# Side-chain substitutions in an antibody Fv modelled against a Kutzneria CSD domain-containing protein

Target, the CSD domain-containing protein from Kutzneria: MAEGTVTWWHGGKGYGFVCPDGGGPDLTVYFTQLRDGLTKLVQGDRVSYELVTTSKGPLVVNVRTAVDHERK

Starting Fv, numbered sequentially along each chain (H: marks heavy-chain residues, L: light-chain residues, and target residues have no prefix): VH: EVQLVESGGGLVQPGGSLRLSCAASGYTFSESYDHWVRQAPGKGLEWIGGIFTHIDVEIFSPKFKGRFTISADTSKNTAYLQMNSLRAEDTAVYYCAREDLLELRSYWGQGTLVTVSS VL: DIQMTQSPSSLSASVGDRVTITCRASSSDDDDEYHWYQQKPGKAPKLLIYSATTLQSGVPSRFSGSRSGTDFTLTISSLQPEDFATYYCQQDDSNDLTSTFGQGTKVEIK

The two are predicted to dock like this:
């Protein structure tokens, strides 16, 4: 489970990019991987995701809104 | 230099099938959206559908769903349009286009003519 | 079902004229994307403007695009002989990710 920040979203094509917290190049996110009722992302959104390796390279899966969690 | 070349067009009888190919050269296959657009003689452009090649997800105009399918073979840097149950109104020039999702560039082939006639 | 209606269907203009072509979407979402293409006889379409206003690399600066609600405008500030072509608008629908072309506008130069 990794976290990152949305850097861009193309609403008309349903894809965009996430900048990983751990560093490295931006990752492509497709609309098919948005979870918890998300239909789009917005620049600056904090997200959690999983990174899987496929025969076509890395794929971001299971994108969800990242939640700041504080004890209350 | 990136080039897209369509092939597979020609004369086919009504009810027949054809598979069009769109081969790219001068370009390493990457995350792309490949789509097909047709133009009947003397008519405007008509979008058929596309495929996100990295995830193999197809999007179709409702008009063509069920008769046409789109696929891609990334090892051959090629996209395909499979057309079934062809009718005379499917006579057109078929263009392929590729959008590089990472560099945000768009490329077009020169088209291939499909003629559906008895 | 999105419909893209271009106006006019054709026009004739002289070299140096300002030409305006309008495309109207039957409905529009703020996240929809809009593009303009030029097509010359016997050739593939060429992207001129994407995202309603952004000029594609290599396209002359006399071409510009604008958006006002569901109305999208392509303007050629000073028509040149090589601008004889048919122009198409295109919408990418953010809700179902389908695309729709307008019916085209033929520009004839006199």
């Amino acid at each position: 489970m990794a976290e990152g920040t949305v850097t861009w979203w193309h609403g008309g094509k349903g894809y965009g990019f996430v900048c990983p917290d751990g560093g490295g190049p931006d990752l492509t996110v497709y609309f098919t991987q948005l979870r918890d009722g998300l239909t789009k992302l917005v620049q600056g959104d904090r997200v959690s995701y999983e990174l899987v390796t496929t025969s076509k390279g890395p794929l971001v899966v299971n994108v969800r809104t990242a939640v700041d969690h504080e004890r209350k | 230099e990136v080039q897209l070349v369509e092939s597979g067009g020609g004369l086919v009888q009504p009810g027949g099938s054809l598979r069009l190919s769109c081969a790219a050269s001068g370009y390493t296959f990457s995350e792309s959206y490949d789509h097909w657009v047709r133009q009947a003689p003397g008519k405007g452009l008509e979008w058929i559908g596309g495929i996100f090649t990295h995830i193999d997800v197809e999007i179709f105009s409702p008009k063509f769903k069920g008769r046409f399918t789109i696929s891609a073979d990334t090892s051959k840097n090629t996209a395909y349009l499979q057309m079934n149950s062809l009718r005379a109104e499917d006579t057109a020039v078929y263009y392929c286009a590729r959008e590089d999702l990472l560099e945000l560039r768009s490329y077009w082939g020169q088209g291939t003519l499909v003629t559906v006639s008895s | 079902d999105i419909q893209m209606t271009q106006s006019p269907s054709s026009l004739s203009a002289s070299v140096g004229d300002r030409v305006t072509i309008t495309c109207r979407a039957s409905s529009s979402d703020d996240d929809d994307e809009y593009h303009w293409y030029q097509q010359k006889p016997g050739k593939a379409p060429k992207l001129l403007i994407y995202s309603a206003t952004t000029l594609q690399s290599g396209v002359p600066s006399r071409f510009s695009g604008s958006r006002s609600g569901t109305d999208f405008t392509l303007t050629i500030s000073s028509l040149q002989p090589e601008d004889f072509a048919t122009y198409y608008c295109q919408q990418d629908d953010s809700n179902d990710l389908t695309s729709t072309f307008g019916q085209g506008t033929k520009v004839e130069i006199k």

Nothing was tested at the bench; all structures and effects on binding are a model's predictions.

## 1. H:Leu104 to Phe

Substitution of H:Leu104, in CDR-H3, by Phe was predicted to be neutral. The leucine lay against Trp8 on a target strand, and the larger ring kept that contact while also reaching Phe17. The extra aromatic contact brought no net advantage, so the starting design remained the parent.

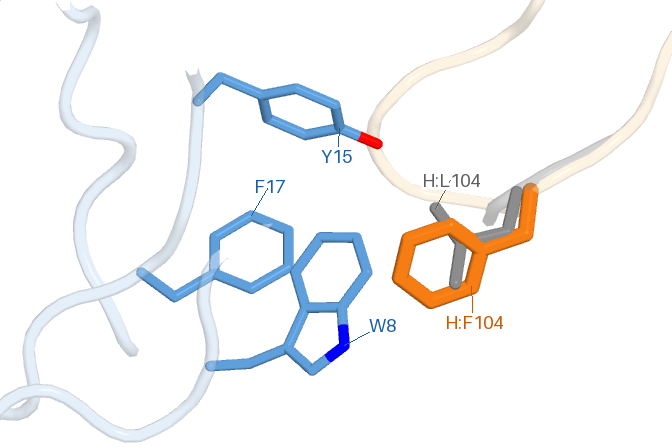
H:Leu104 to Phe beside Trp8, Tyr15 and Phe17, with the old side chain in gray, the new one in orange and target residues in blue. Each close-up shows one of several predicted models, with close polar atoms joined by dashes; a bond that most other predictions lack is treated as absent in the text.

## 2. H:Glu99 to Asp

Changing H:Glu99 to Asp, also in CDR-H3, gave a predicted gain. Glutamate formed a salt bridge with Lys13, in a target loop; aspartate preserved the bridge and also packed against the lysine. Being one methylene shorter, it may have held the same charge in a snugger arrangement. This mutant became the parent.

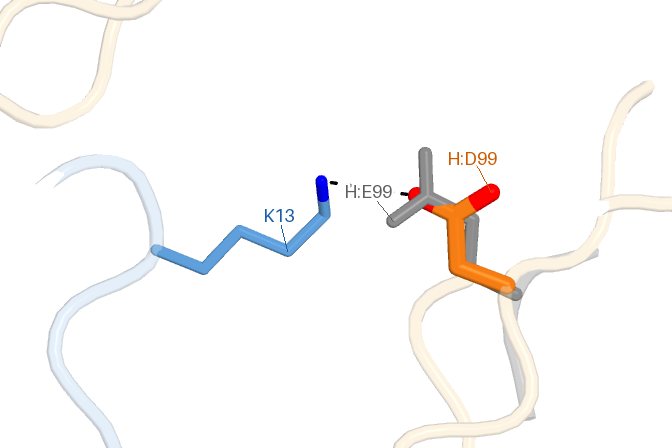
H:Glu99 to Asp, shown with Lys13 of the target.

## 3. H:Tyr33 to Asp and L:Ser94 to Asp

The modelled interface deteriorated sharply when H:Tyr33 (CDR-H1) and L:Ser94 (CDR-L3) were both changed to Asp. In the parent, the tyrosine rested on Lys13 and the serine on Gly11. The mutant could not be placed reliably on the target, so its contacts were unknown. Loss of the ring or crowding of acids around an already paired lysine might have been responsible, but the two substitutions could not be judged separately. Neither was kept.

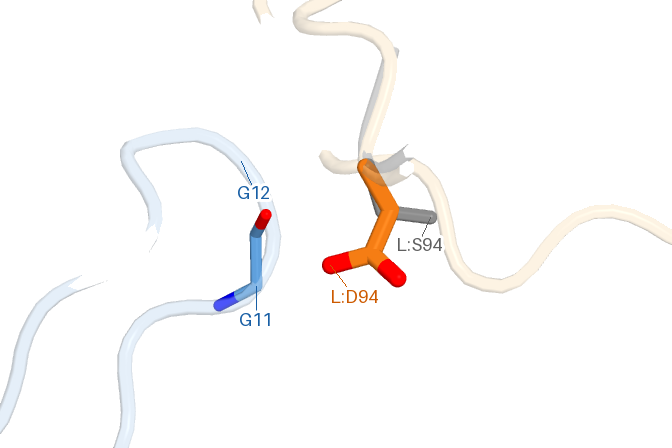
L:Ser94 to Asp near Gly11 and Gly12, with the mutant superimposed on the parent's pose.

## 4. H:Phe52 to Leu and L:Leu97 to Gly

Combining H:Phe52 to Leu (CDR-H2) with L:Leu97 to Gly (CDR-L3) was predicted to be strongly deleterious. The phenylalanine had packed against Lys13, Tyr30 and Phe31, and the leucine against Lys13, Gly14 and Phe31. Their smaller replacements only grazed the target, H:Leu52 at Lys13 and Tyr15, and L:Gly97 at Gly12 and Lys13. Together they probably removed too much nonpolar bulk from between Lys13 and Phe31. The parent was retained.

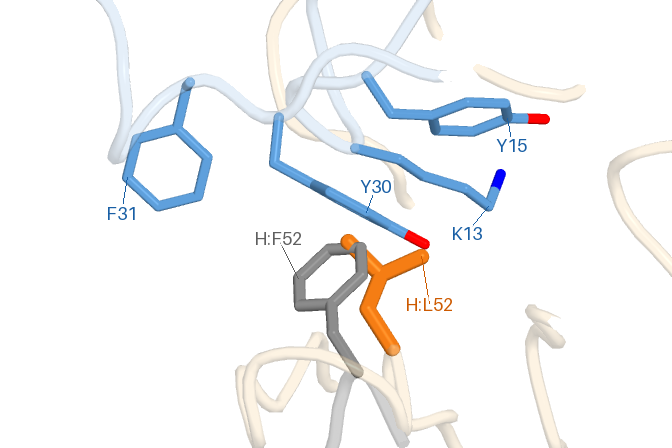
H:Phe52 to Leu among Lys13, Tyr15, Tyr30 and Phe31.

## 5. H:Asp99 to Asn and L:Ser94 to Gly

A predicted loss followed the paired substitutions H:Asp99 to Asn and L:Ser94 to Gly. Asparagine resembles aspartate in shape but lacks its charge, and it made no persistent contact with the target in place of the salt bridge and packing at Lys13. Glycine only brushed Gly11 and Gly12, while H:Val57 gained a contact with Phe31. The missing ion pair was a plausible cause, although a contribution from the glycine could not be excluded. Both substitutions were discarded.

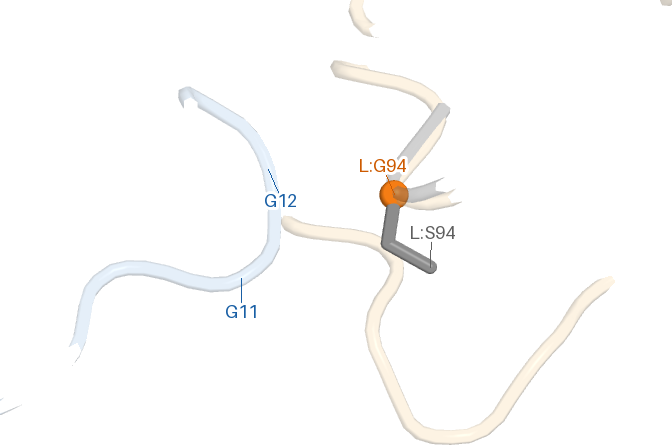
L:Ser94 to Gly next to Gly11 and Gly12.

## 6. L:Asp92 to His

The substitution L:Asp92 to His, in CDR-L3, was predicted to be deleterious. Aspartate had packed against Gly12 and formed a salt bridge with Lys13. Histidine touched both residues but could not supply a negative charge, and a new contact between H:Val57 and Phe31 did not compensate. The comparison suggested that charge pairing with Lys13 mattered more here than simple contact. The parent was unchanged.

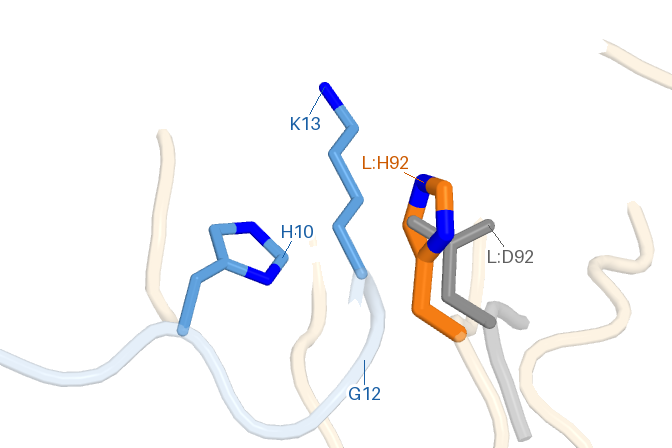
L:Asp92 to His with His10, Gly12 and Lys13.

## 7. H:Ile55 to Gln and H:Leu104 to Met

Changing H:Ile55 (CDR-H2) to Gln together with H:Leu104 to Met produced a large predicted loss. The original branched side chains lay on Tyr30 and Trp8, respectively, but no dependable binding orientation emerged for the mutant. Both replacements are more flexible, and glutamine is polar, so they may have covered these aromatic rings less well. Their separate effects were unresolved, and the mutant was set aside.

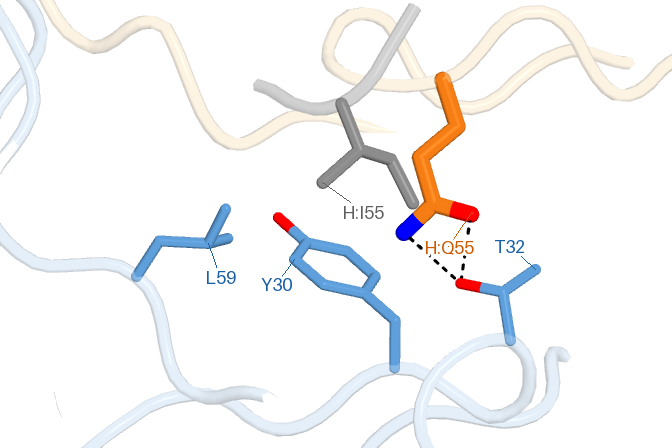
H:Ile55 to Gln near Tyr30, Thr32 and Leu59.

## 8. L:Asp31 to Gly

The modelled interface neither improved nor deteriorated appreciably with L:Asp31 to Gly, in CDR-L1. Packing and a salt bridge with Lys40 disappeared, and the glycine instead made a main-chain hydrogen bond to the backbone of Gly12. Either the new bond offset the loss or the Lys40 ion pair had contributed little. The parent kept its aspartate.

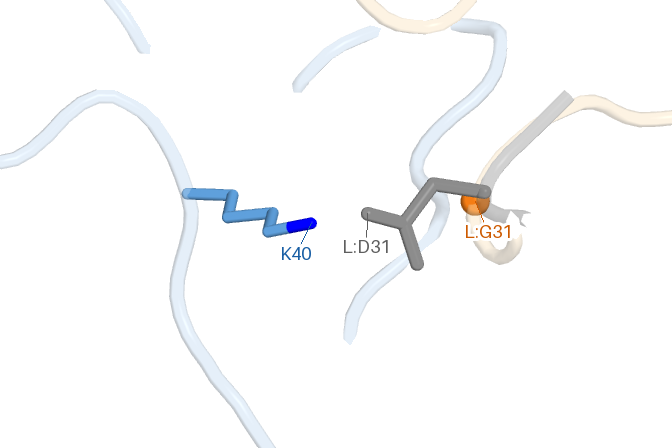
L:Asp31 to Gly, shown with Lys40.

## 9. H:Thr53 to Val and H:His54 to Gln

The adjacent CDR-H2 substitutions H:Thr53 to Val and H:His54 to Gln were together predicted to be beneficial. Valine preserved the hydrogen bond from the main chain of position 53 to Lys56. Histidine had packed against Tyr30, Lys56 and Gly57 and hydrogen-bonded to the Pro58 backbone. Glutamine kept the Tyr30 packing and the Pro58 bond, and added hydrogen bonds to Tyr30 and the Lys56 backbone.

Nearby, H:Ser30 gained a hydrogen bond to the Lys56 backbone and H:Ile55 reached Leu59, whereas H:Glu31 lost its packing against Thr28. A flexible amide that both donates and accepts hydrogen bonds may have suited this polar patch, but neither substitution was examined alone. Both passed into the new parent.

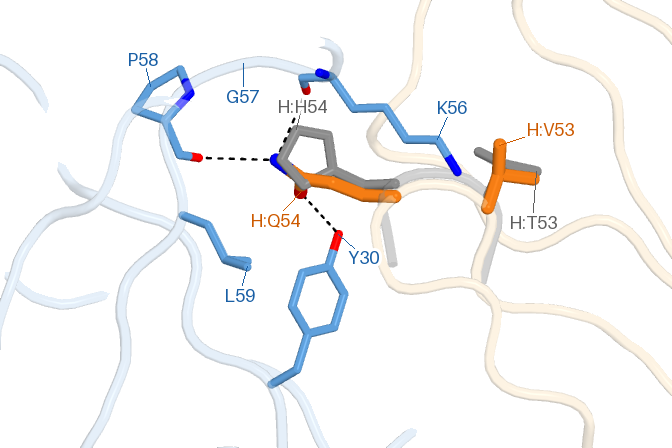
H:His54 to Gln and H:Thr53 to Val with Tyr30, Lys56, Gly57, Pro58 and Leu59.

## 10. H:Leu101 to Lys

With H:Leu101 changed to Lys in CDR-H3, the modelled interface deteriorated. Leucine had packed against Tyr15 and Tyr30 while its main chain hydrogen-bonded to Tyr15. Lysine retained only the Tyr15 packing, and the packing of H:Asp99 on Lys13 and of H:Leu102 on Phe17 was lost too. A long, charged side chain seemed to fit poorly against these tyrosines and to unsettle the surrounding loop. The leucine was kept.

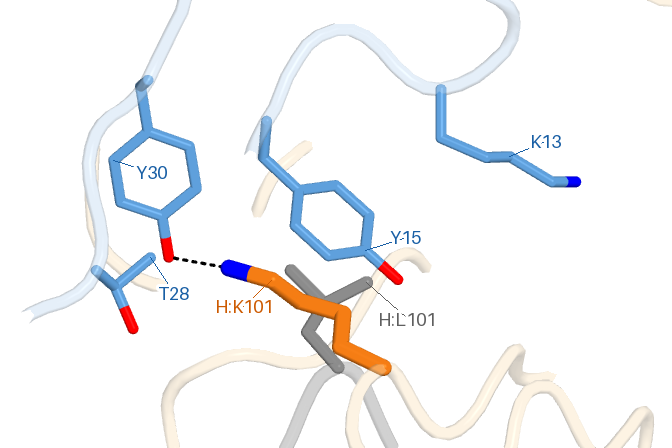
H:Leu101 to Lys among Lys13, Tyr15, Thr28 and Tyr30.

## 11. H:Glu31 to Tyr and H:Leu101 to Lys

Pairing H:Glu31 to Tyr (CDR-H1) with H:Leu101 to Lys was predicted to be strongly deleterious. Tyrosine exchanged the glutamate's hydrogen bond to Thr28 for packing there and a hydrogen bond to the Pro58 backbone. The lysine scarcely reached Tyr15, although H:Phe52 now packed against it. H:Ser30 lost its bond to Lys56, H:Asp99 its packing on Lys13, and H:Leu104 its contact with Trp8. Since the loss exceeded that from the lysine alone, the tyrosine appeared to add to the damage in this background. The parent stood.

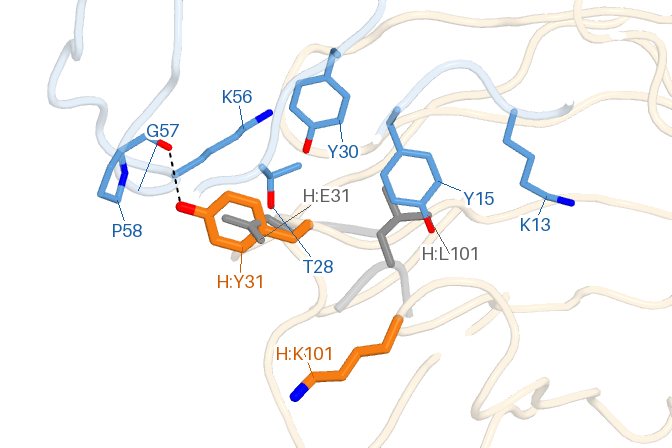
H:Leu101 to Lys and H:Glu31 to Tyr with Lys13, Tyr15, Thr28, Tyr30, Lys56, Gly57 and Pro58.

## 12. H:Glu31 to Asp

Shortening H:Glu31 to Asp led to a predicted loss. Both acids hydrogen-bonded to Thr28, so the contacts did not explain the difference. The same exchange had been favorable at H:99, a reminder that even a conservative substitution depends on its surroundings. Glutamate was retained.

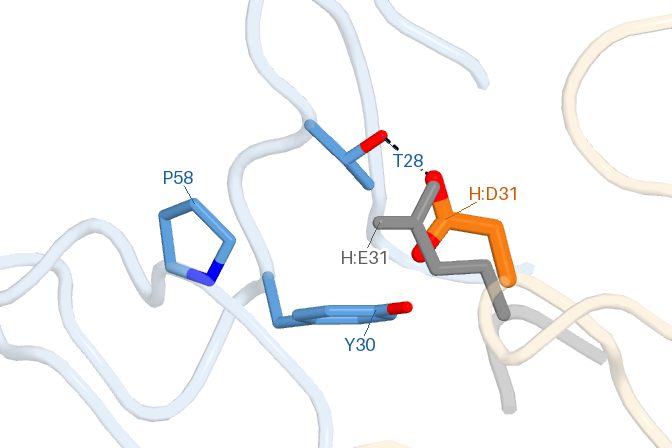
H:Glu31 to Asp near Thr28, Tyr30 and Pro58.

## 13. H:Leu102 to Arg and L:Leu97 to Phe

The modelled interface improved when H:Leu102 (CDR-H3) was changed to Arg and L:Leu97 to Phe. Arginine kept the leucine's packing against Phe17 and added hydrogen bonds to Thr28 and the Asp26 backbone, as its long stem and polar tip allow. Phenylalanine met the same residues as its predecessor, Lys13, Gly14 and Phe31, perhaps filling the space more fully. H:Asp99 lost its packing on Lys13 but kept the salt bridge. The gain could not be apportioned between the substitutions, and the double mutant became the parent.

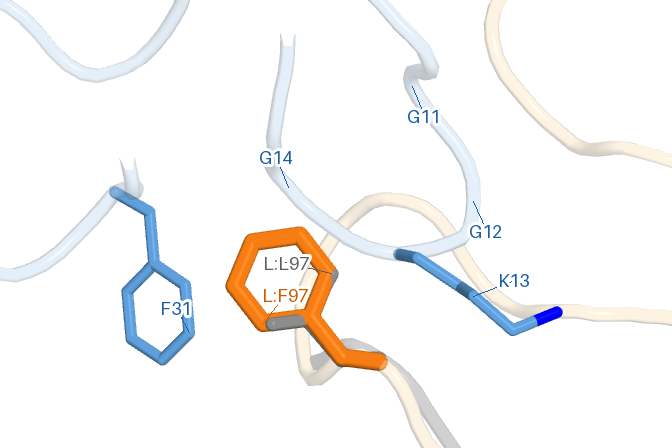
L:Leu97 to Phe with Gly11, Gly12, Lys13, Gly14 and Phe31.

## 14. H:Leu104 to Phe and L:Asp92 to Lys

H:Leu104 to Phe combined with L:Asp92 to Lys was predicted to be deleterious. The phenylalanine again extended the Trp8 contact to Phe17. The lysine lost the salt bridge to Lys13 and made only glancing contact with Gly12, while H:Tyr33 and H:Phe52 ceased to pack against Lys13. Because H:Phe104 had been neutral in an earlier parent, placing a positive charge near Lys13 was the likelier cause. Neither substitution was carried forward.

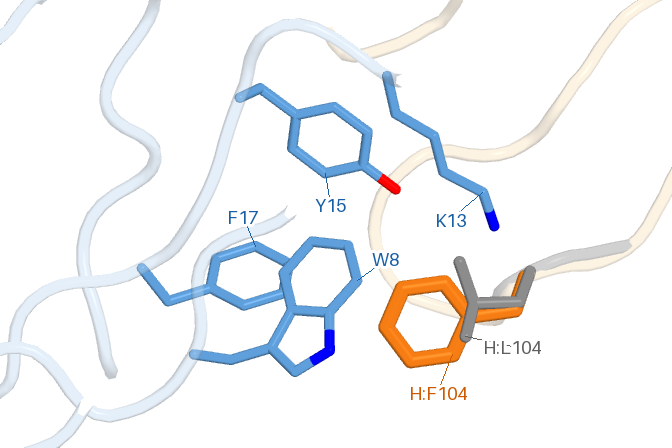
H:Leu104 to Phe with Trp8, Lys13, Tyr15 and Phe17.

## 15. L:Ser94 to His

Changing L:Ser94 to His brought no appreciable predicted gain or loss. Both side chains packed against Gly11, which suggested room for a larger residue but little for it to engage. The parent was retained.

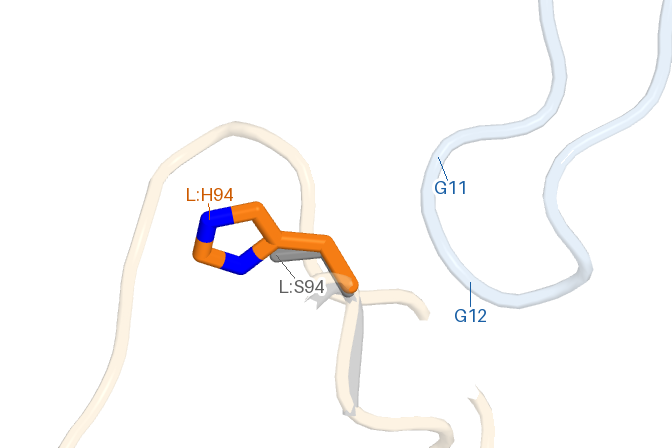
L:Ser94 to His beside Gly11 and Gly12.

## The final design

The best design was mutant 13, which carried H:Thr53 to Val, H:His54 to Gln, H:Glu99 to Asp, H:Leu102 to Arg and L:Leu97 to Phe. It showed a large predicted gain over the starting Fv, and its interface was modelled with confidence.

Final sequence: VH: EVQLVESGGGLVQPGGSLRLSCAASGYTFSESYDHWVRQAPGKGLEWIGGIFVQIDVEIFSPKFKGRFTISADTSKNTAYLQMNSLRAEDTAVYYCARDDLRELRSYWGQGTLVTVSS VL: DIQMTQSPSSLSASVGDRVTITCRASSSDDDDEYHWYQQKPGKAPKLLIYSATTLQSGVPSRFSGSRSGTDFTLTISSLQPEDFATYYCQQDDSNDFTSTFGQGTKVEIK

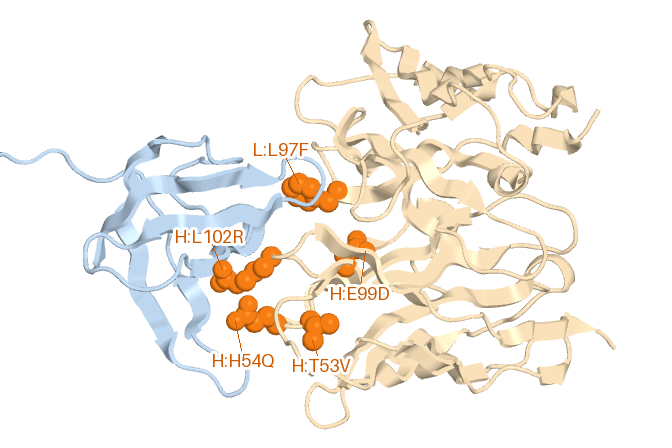
The final complex, with the target in pale blue, the Fv in pale orange and side chains that differ from the start as orange spheres.

## What the predictions favor against this target

Around Lys13, the predictions favored acids at H:99 (Asp over Glu) and L:92, with bulky side chains at H:33, H:52 and L:97 enclosing the lysine. Along the aromatic strands, they favored Leu at H:101 against Tyr15 and Tyr30, Ile at H:55 against Tyr30, and Leu or Phe at H:104 against Trp8. At the neighboring polar groups, the preferred residues were Glu at H:31 for Thr28, Gln at H:54 for Tyr30 and the Lys56 and Pro58 backbone, and Arg at H:102 for Thr28 and the Asp26 backbone. The last two were favored only as parts of pairs, with H:Val53 and L:Phe97 respectively.

L:31 tolerated Gly, and L:94 tolerated His. The changes to avoid were removing or reversing the negative charges beside Lys13, placing Lys at H:101, and replacing H:Glu31 with Asp or Tyr. Double mutants also argued against shrinking the side chains around Lys13 and against loosening the nonpolar cover on Tyr30 and Trp8.